The target is limonene-1,2-epoxide hydrolase from Pseudomonadota.

Target sequence: MRLIPAFAFAGLLTGCATHTAVIPAPQASASPAAQANARLIENFYRAFQRRDGEAMAAAYAADARFSDPVFTNLTGSEPGDMWRMLTGKAQDFSLKFDGIRADEHTGEAHWIATYTFSQTGRTVVNDIHSRFEFRDGKIAVQQDSFDLWKWSRQALGAPGYALGWSPLVQGKIRKLAAKGLADFRKEQGR

Starting minibinder sequence: DPEKQRNEELFIKLLEELLKGDFKSEVSKEDKEKFLKNARKFAKKFSGKNRKKAEKLIDELEA

Backbone model:
């Protein structure tokens, strides 16, 4: 059996029980736009908690850009399609988020995804930091960061410890993820 | 040992995937040499058939 796009965070889902990450109160002087941007981030991750990939996609500007360690250059409708794909494949999954901050132009959040990596049956706890740029009440740019070698150690076990640090392995992970998204988009008529 | 066998098979599949790509041109010579050194070290722990298969694939990546 081939190594497959299960690298694409065929991650997972559940959840919905309580909607309340306790968000620090915004500063009293925060502008209405800054407050709306903070709510946009909160609503984005609450949509992810309920596997609502369409609501996640709707948060993006039409010309949005997205990057993370695996999907390094998504543009246009690709960021929304990535979330549609990932939430559509989710089997088990929990998400916690905190640290939402925003002003009129930028924002950030911290989130932790916990799921079973189906290829190996191993539990992954992925610790992610997101940075945002906003335009007209939408996400124009999103940059997520996490440790891909730490992910590989969790997801792959001993092979991940041995070689998951390598740019060759990480580059292959990125290529397989890009192909998985391209295939998904083709199936969607895009 | 089923977990050991699965790890060996996963590693072999990873090597096969790397051979499908442009292994030689996408990273520095130093990164390739570090990968190959560590891959051989890891493969030395494999059971006989899987060790031979992994070492052959590593030789192909190096060539």
């Amino acid at each position: 059996m081939r190594l497959i796009p299960a690298f694409a965070f065929a991650g997972l889902l559940t959840g919905c029980a309580t909607h309340t990450a306790v968000i620090p109160a915004p500063q009293a002087s925060a502008s209405p736009a800054a407050q709306a941007n903070a709510r946009l981030i909160e609503n984005f991750y609450r949509a992810f908690q309920r596997r609502d990939g369409e609501a996640m996609a709707a948060a993006y500007a039409a010309d949005a850009r997205f990057s993370d360690p695996v999907f390094t250059n998504l543009t246009g409708s690709e960021p929304g399609d990535m979330w549609r794909m990932l939430t559509g494949k989710a089997q088990d999954f929990s998400l916690k988020f905190d640290g939402i901050r925003a002003d009129e132009h930028t924002g950030e959040a911290h989130w932790i995804a916990t799921y079973t990596f189906s290829q190996t049956g191993r539990t992954v706890v992925n610790d992610i930091h997101s940075r945002f740029e906003f335009r007209d009440g939408k996400i124009a740019v999103q940059q997520d960061s996490f440790d891909l070698w730490k992910w590989s150690r969790q997801a792959l076990g001993a092979p991940g410890y041995a070689l998951g640090w390598s740019p060759l392995v990480q580059g292959k992970i990125r290529k397989l993820a890009a192909k998985g998204l391209a295939d998904f988009r083709k199936e969607q008529g895009r | 040992d089923p977990e050991k066998q699965r790890n060996e098979e996963l590693f072999i599949k990873l090597l096969e995937e790397l051979l499908k790509g442009d292994f030689k041109s996408e990273v520095s010579k130093e990164d390739k040499e570090k990968f190959l050194k560590n891959a051989r070290k890891f493969a030395k722990k494999f059971s006989g058939k899987n060790r031979k298969k992994a070492e052959k694939l590593i030789d192909e990546l190096e060539a």

Every structure and binding outcome here is a computed prediction, and none has been tested by experiment.

Problem. With the starting design as the baseline, give a verdict on Glu17→Lys plus Ala39→Leu: is predicted binding tighter, looser or the same?

Solution. Much looser, and the binder can no longer be placed reliably. In the baseline, Glu17 in its first helix lies against target Lys172 and shares a backbone hydrogen bond with it, while Ala39 in its third helix meets target Leu163. Lysine may repel the target lysine, or leucine may crowd a tight spot, but this step cannot separate the two.

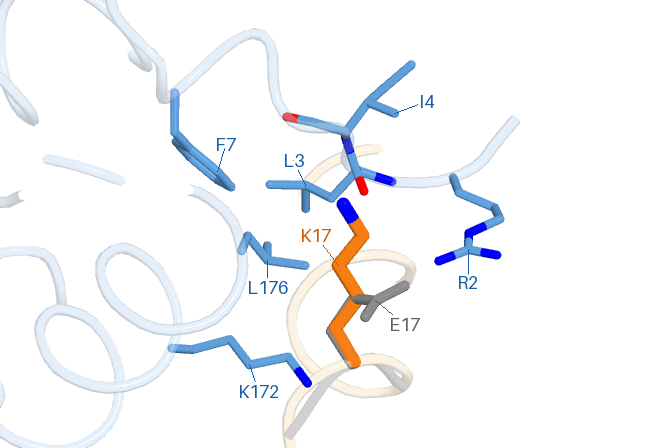
Glu17→Lys laid onto the baseline's pose, with the old side chain gray, the new one orange, and target residues, including Lys172 and Leu176, blue. Throughout, dashed lines are the polar contacts of just the one model drawn; only those that persist from model to model count as bonds in the text.

Problem. Briefly, what does Leu10→Gln do to predicted binding?

Solution. It has no real effect, so the baseline stands. This first-helix position trades contact with target Leu156 for target Thr120. Binder Arg6 also gains a hydrogen bond to the Thr120 backbone and rests against the like-charged target Arg122. The gains and losses may cancel.

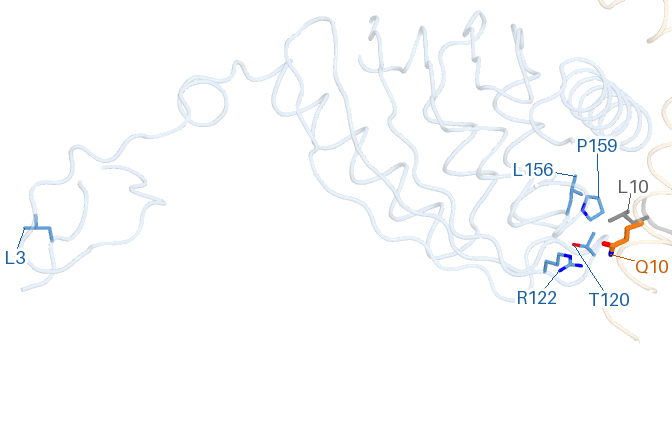
Leu10→Gln with target Thr120, Arg122, Leu156 and Pro159.

Problem. Can a variant with Lys13→Phe and Glu17→Tyr be expected to out-bind the baseline?

Solution. No, it falls far short, with no dependable model of the complex. Binder Lys13, in the first helix, has no lasting target contact, whereas Glu17 engages target Lys172. Losing the acid beside that lysine is a plausible cause, though neither edit is tested alone.

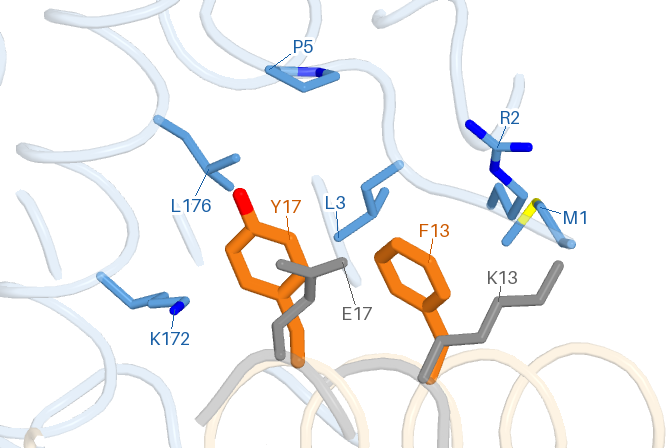
Glu17→Tyr and Lys13→Phe with target residues including Arg2, Leu3, Lys172 and Leu176.

Problem. Say what Gly21→Trp does to predicted affinity for the target.

Solution. It lowers it. The glycine sits in a binder loop and only grazes target Lys172, while tryptophan reaches target Leu168, Gly171, Lys172 and Lys175. The added contact does not explain the decline. Perhaps the loop needs a backbone shape that glycine adopts more easily.

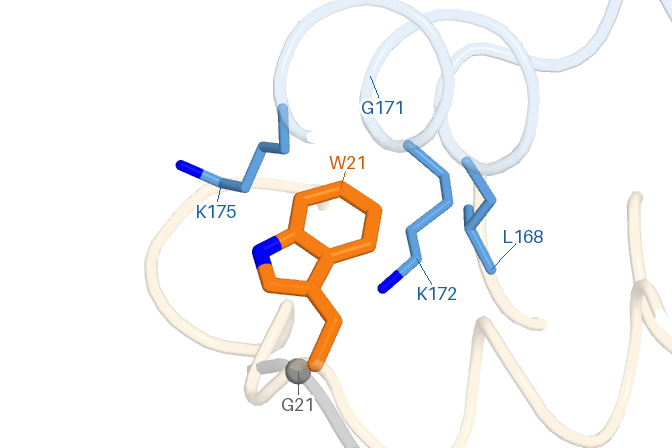
Gly21→Trp with target Leu168, Gly171, Lys172 and Lys175.

Problem. Give a verdict on Phe42→Leu: tighter, looser or the same modelled binding?

Solution. Much looser, with no trustworthy bound arrangement. In the baseline, Phe42 in the third helix covers target Ala158, Pro159 and Ala162. These small side chains probably offer a shallow surface that suits a broad, flat ring better than leucine.

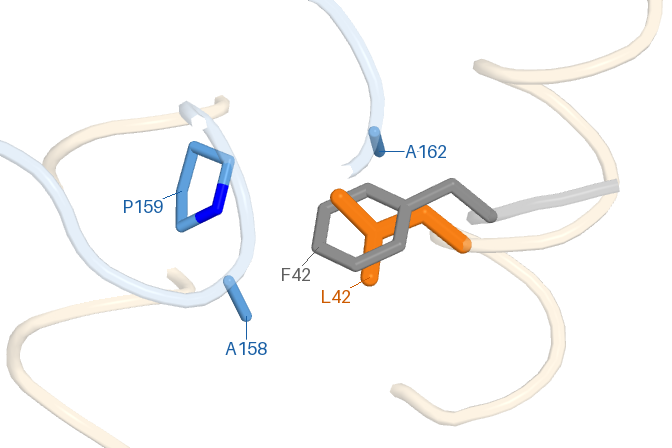
Phe42→Leu with target Ala158, Pro159 and Ala162.

Problem. In brief, how does Lys34→Glu affect computed binding?

Solution. Hardly at all, and the baseline stays. Both side chains lean on target Trp165 from the binder's third helix. Since reversing the charge is tolerated, the contact probably relies on the hydrocarbon stem they share.

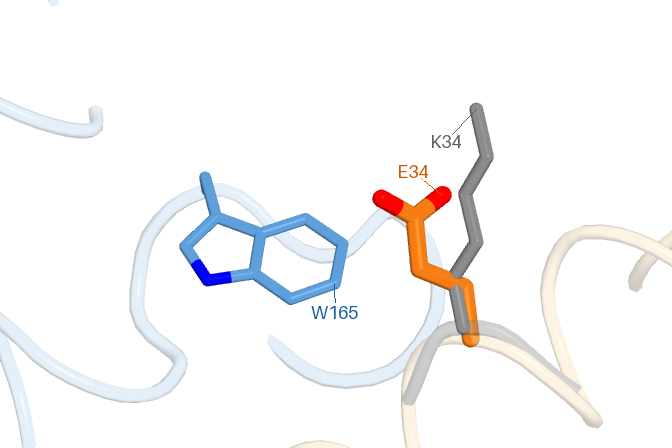
Lys34→Glu with target Trp165.

Problem. Is Phe35→Ile together with Phe42→Tyr predicted to out-bind the baseline?

Solution. No, it falls far short, and its position on the target becomes uncertain. In the binder's third helix, Phe35 contacts target Leu163, Leu168 and Val169, and Phe42 contacts target Ala158, Pro159 and Ala162. Isoleucine may underfill the first patch, and tyrosine may bring an unpartnered hydroxyl to the second. Either or both could be responsible.

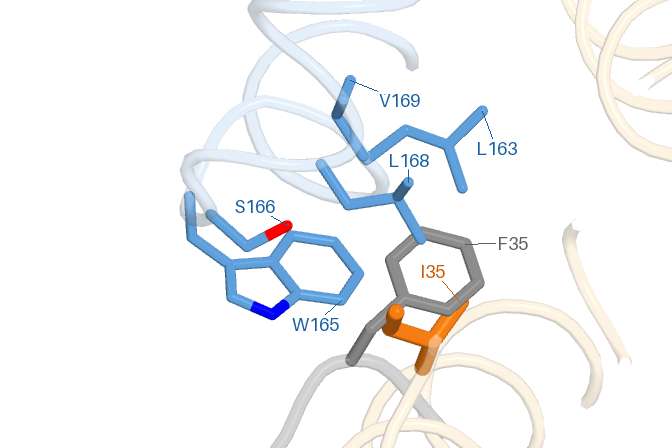
Phe35→Ile with target Leu163, Trp165, Ser166, Leu168 and Val169.

Problem. What does Glu3→Trp do to expected affinity?

Solution. It lowers it sharply. Glu3, early in the binder's first helix, only brushes target Arg122, whereas tryptophan lies against it. Binder Arg6 gains a hydrogen bond to the backbone of target Thr120, and binder Asn7 gains one to Arg122 while touching target Ala158. These gains leave the drop unexplained, although removing a negative charge near the arginine may contribute.

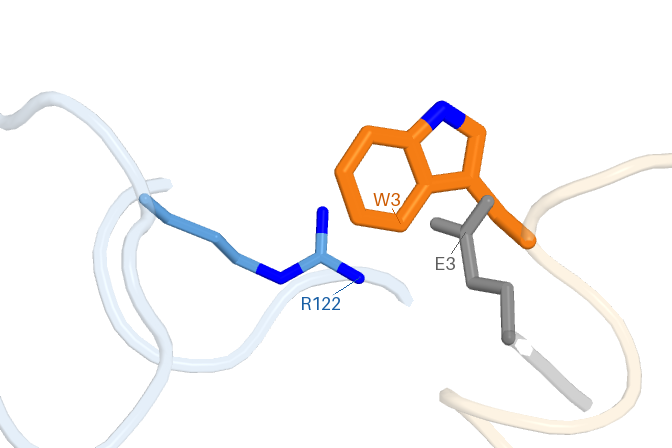
Glu3→Trp with target Arg122.

Problem. Judge Lys32→Leu: is predicted binding tighter, looser or the same?

Solution. Tighter, and this variant becomes the baseline. Old and new side chains alike, in the third helix, scarcely reach target Leu168, and elsewhere binder Asn7 picks up target Ala158. The contacts offer little explanation. Leucine might steady the binder's own fold near the interface.

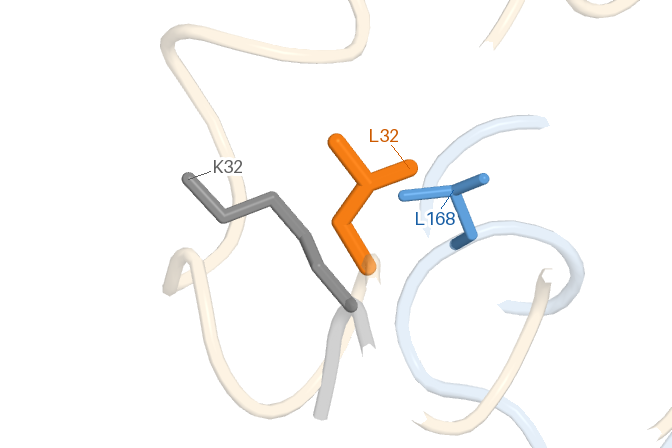
Lys32→Leu with target Leu168.

Problem. Briefly, what does Leu10→Val mean for modelled binding?

Solution. It improves it, and the edit joins the baseline. With Leu32 in place, binder Leu10 touches target Thr120, Leu156 and Pro159, and valine keeps the same partners. The shorter nonpolar side chain may fit among them more comfortably, though the contacts alone do not show why.

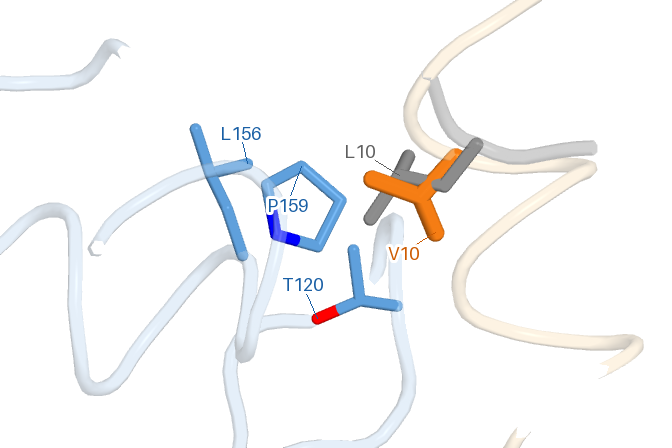
Leu10→Val with target Thr120, Leu156 and Pro159.

Problem. Can the Leu18→Glu variant out-bind the baseline in the predictions?

Solution. No, it falls far short. Leu18 in the binder's first helix rests on target Leu168 and Lys172, and so does glutamate, without forming a salt bridge. Holding a charge against Leu168 probably costs more than the nearby lysine can repay.

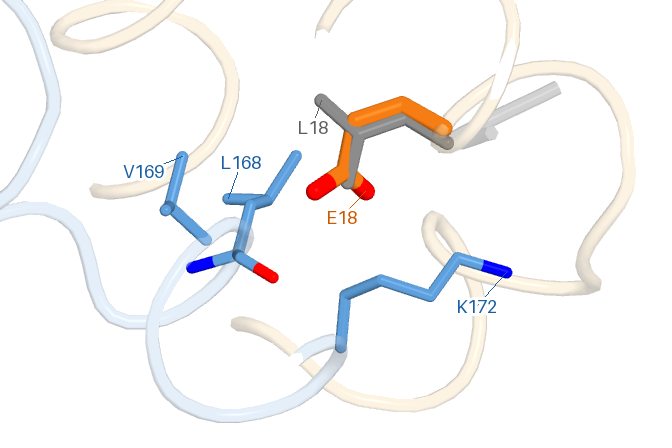
Leu18→Glu with target Leu168, Val169 and Lys172.

Problem. Say what Phe42→Val does to computed affinity.

Solution. It lowers it. Where the ring spans target Ala158, Pro159 and Ala162, valine only skims Ala162, and binder Ala39 loses contact with target Leu163. As with leucine here, being nonpolar seems insufficient without the ring's reach.

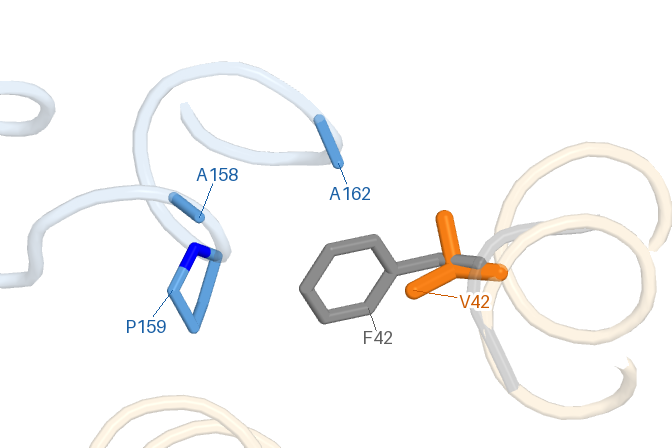
Phe42→Val with target Ala158, Pro159 and Ala162.

Problem. Give a verdict on Glu3→Trp with Ala39→Val: tighter, looser or the same predicted binding?

Solution. Much looser, and no reliable complex emerges. In the current baseline, binder Glu3 forms a salt bridge with target Arg122, and binder Ala39 sits against target Leu163. Tryptophan alone is damaging on the starting design and may be enough here, so valine's share is unknown.

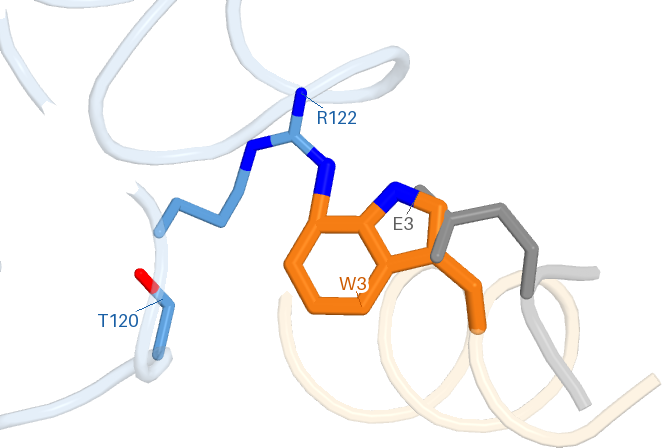
Glu3→Trp with target Thr120 and Arg122.

Problem. In brief, how do Glu8→Tyr and Phe23→Glu together affect expected binding?

Solution. They improve it, and both enter the baseline. Position 8, in the first helix, makes no steady target contact before or after. Position 23, in the second helix, leaves target Leu168 to lie against target Lys172 and Lys175, forming salt bridges with them. Binder Asn7 meanwhile loses target Ala158. Charge pairing is the likelier source of the gain, but this step does not isolate it from the tyrosine.

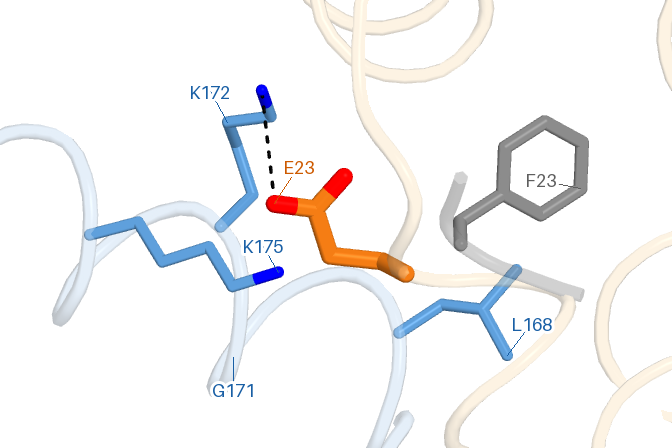
Phe23→Glu with target Leu168, Gly171, Lys172 and Lys175.

Problem. Can the Arg6→Asp variant be expected to out-bind the baseline?

Solution. No, it ties and is not kept. Arg6 in the binder's first helix lies against target Arg122 despite their like charges, while aspartate hardly reaches it. The salt bridge from binder Glu3 to Arg122 also disappears, which may offset any relief from repulsion.

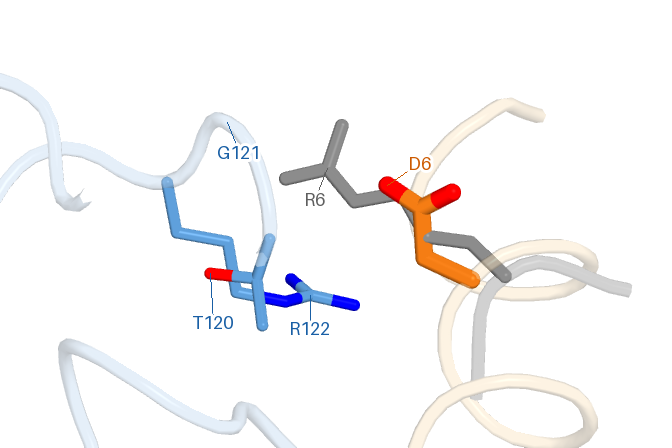
Arg6→Asp with target Thr120, Gly121 and Arg122.

Problem. What does Phe11→Met do to modelled affinity?

Solution. It leaves it about unchanged, so Phe11 stays. From the first helix, the ring touches target Pro159 and Leu163. Methionine keeps only Leu163, and binder Leu14 loses its own contact with that residue. A flexible nonpolar side chain apparently covers enough of this spot.

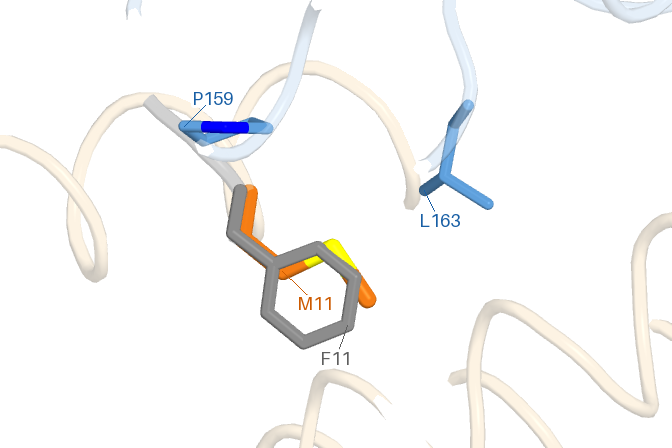
Phe11→Met with target Pro159 and Leu163.

Problem. Judge Glu3→Leu: is computed binding tighter, looser or the same?

Solution. About the same, and the baseline holds. Leucine makes no lasting target contact, so the salt bridge to target Arg122 goes, as does binder Asn7's hydrogen bond to that arginine. These links therefore look dispensable, and the tryptophan penalty more likely reflects its bulk than the missing charge.

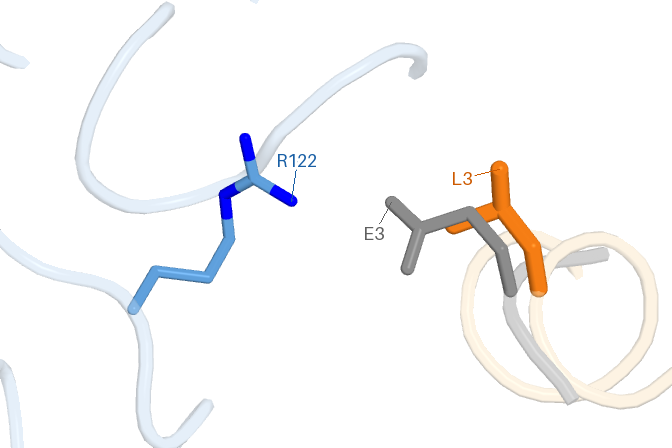
Glu3→Leu with target Arg122.

Problem. Briefly, what does Asn38→Ala do to predicted binding?

Solution. It has no appreciable effect and is not carried forward. Asn38 in the binder's third helix rests on target Trp165, whereas alanine only grazes target Ala162, Leu163 and Trp165. Binder Phe35 gains contact with target Ser166, which may compensate, or the asparagine may simply contribute little.

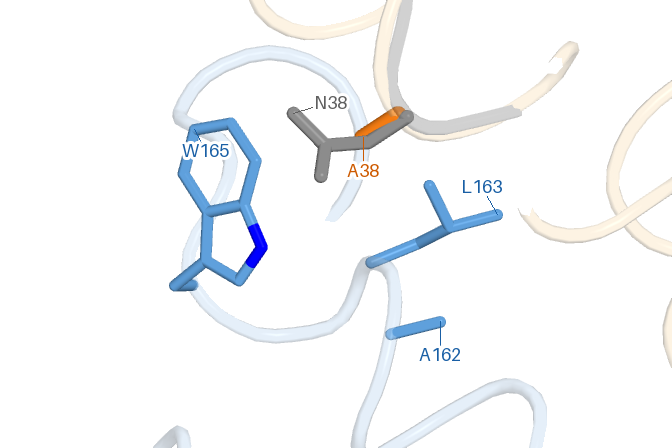
Asn38→Ala with target Ala162, Leu163 and Trp165.

The best design overall carries Glu8→Tyr, Leu10→Val, Phe23→Glu and Lys32→Leu. It is predicted to bind far better than the start, and its interface is modelled with confidence.

Final sequence: DPEKQRNYEVFIKLLEELLKGDEKSEVSKEDLEKFLKNARKFAKKFSGKNRKKAEKLIDELEA

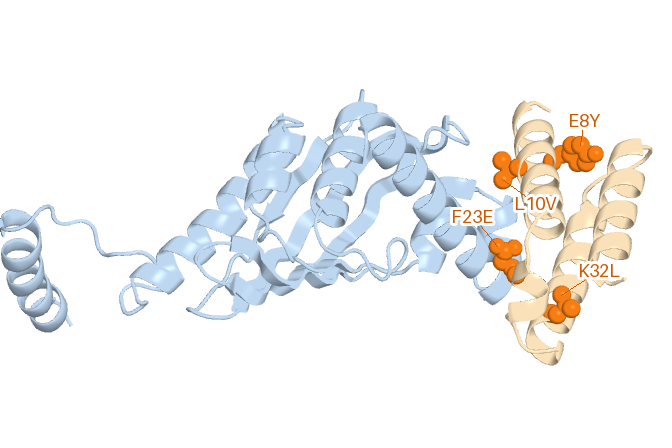
The whole final complex, with the target pale blue, the binder pale orange and the side chains that differ from the start as orange spheres.

The predictions favor a binder that covers the target's largely nonpolar stretch from Leu156 to Val169 with nonpolar side chains of suitable size. Binder Val10, Phe11, Leu14, Leu18, Val27, Phe35, Ala39 and Phe42 form that face. Single edits support phenylalanine at 42, leucine over glutamate at 18 and valine over leucine at 10, while position 11 also accepts methionine. Leucine is favored at 32 despite little direct contact.

Beside this patch, the favored design meets target Lys172 and Lys175 with acids, namely Glu17, Glu23 and Glu26. The evidence for 17 and 23 comes only from paired edits, and 26 is never varied. Binder positions 6, 34 and 38 tolerate the replacements tried, and position 3 tolerates leucine.

The predictions argue against smaller aliphatic side chains at binder position 42, an acid at 18, and tryptophan at 3 or in place of the loop's Gly21. Less certainly, since these edits come in pairs, they also disfavor replacing Glu17, shrinking Phe35 or enlarging Ala39.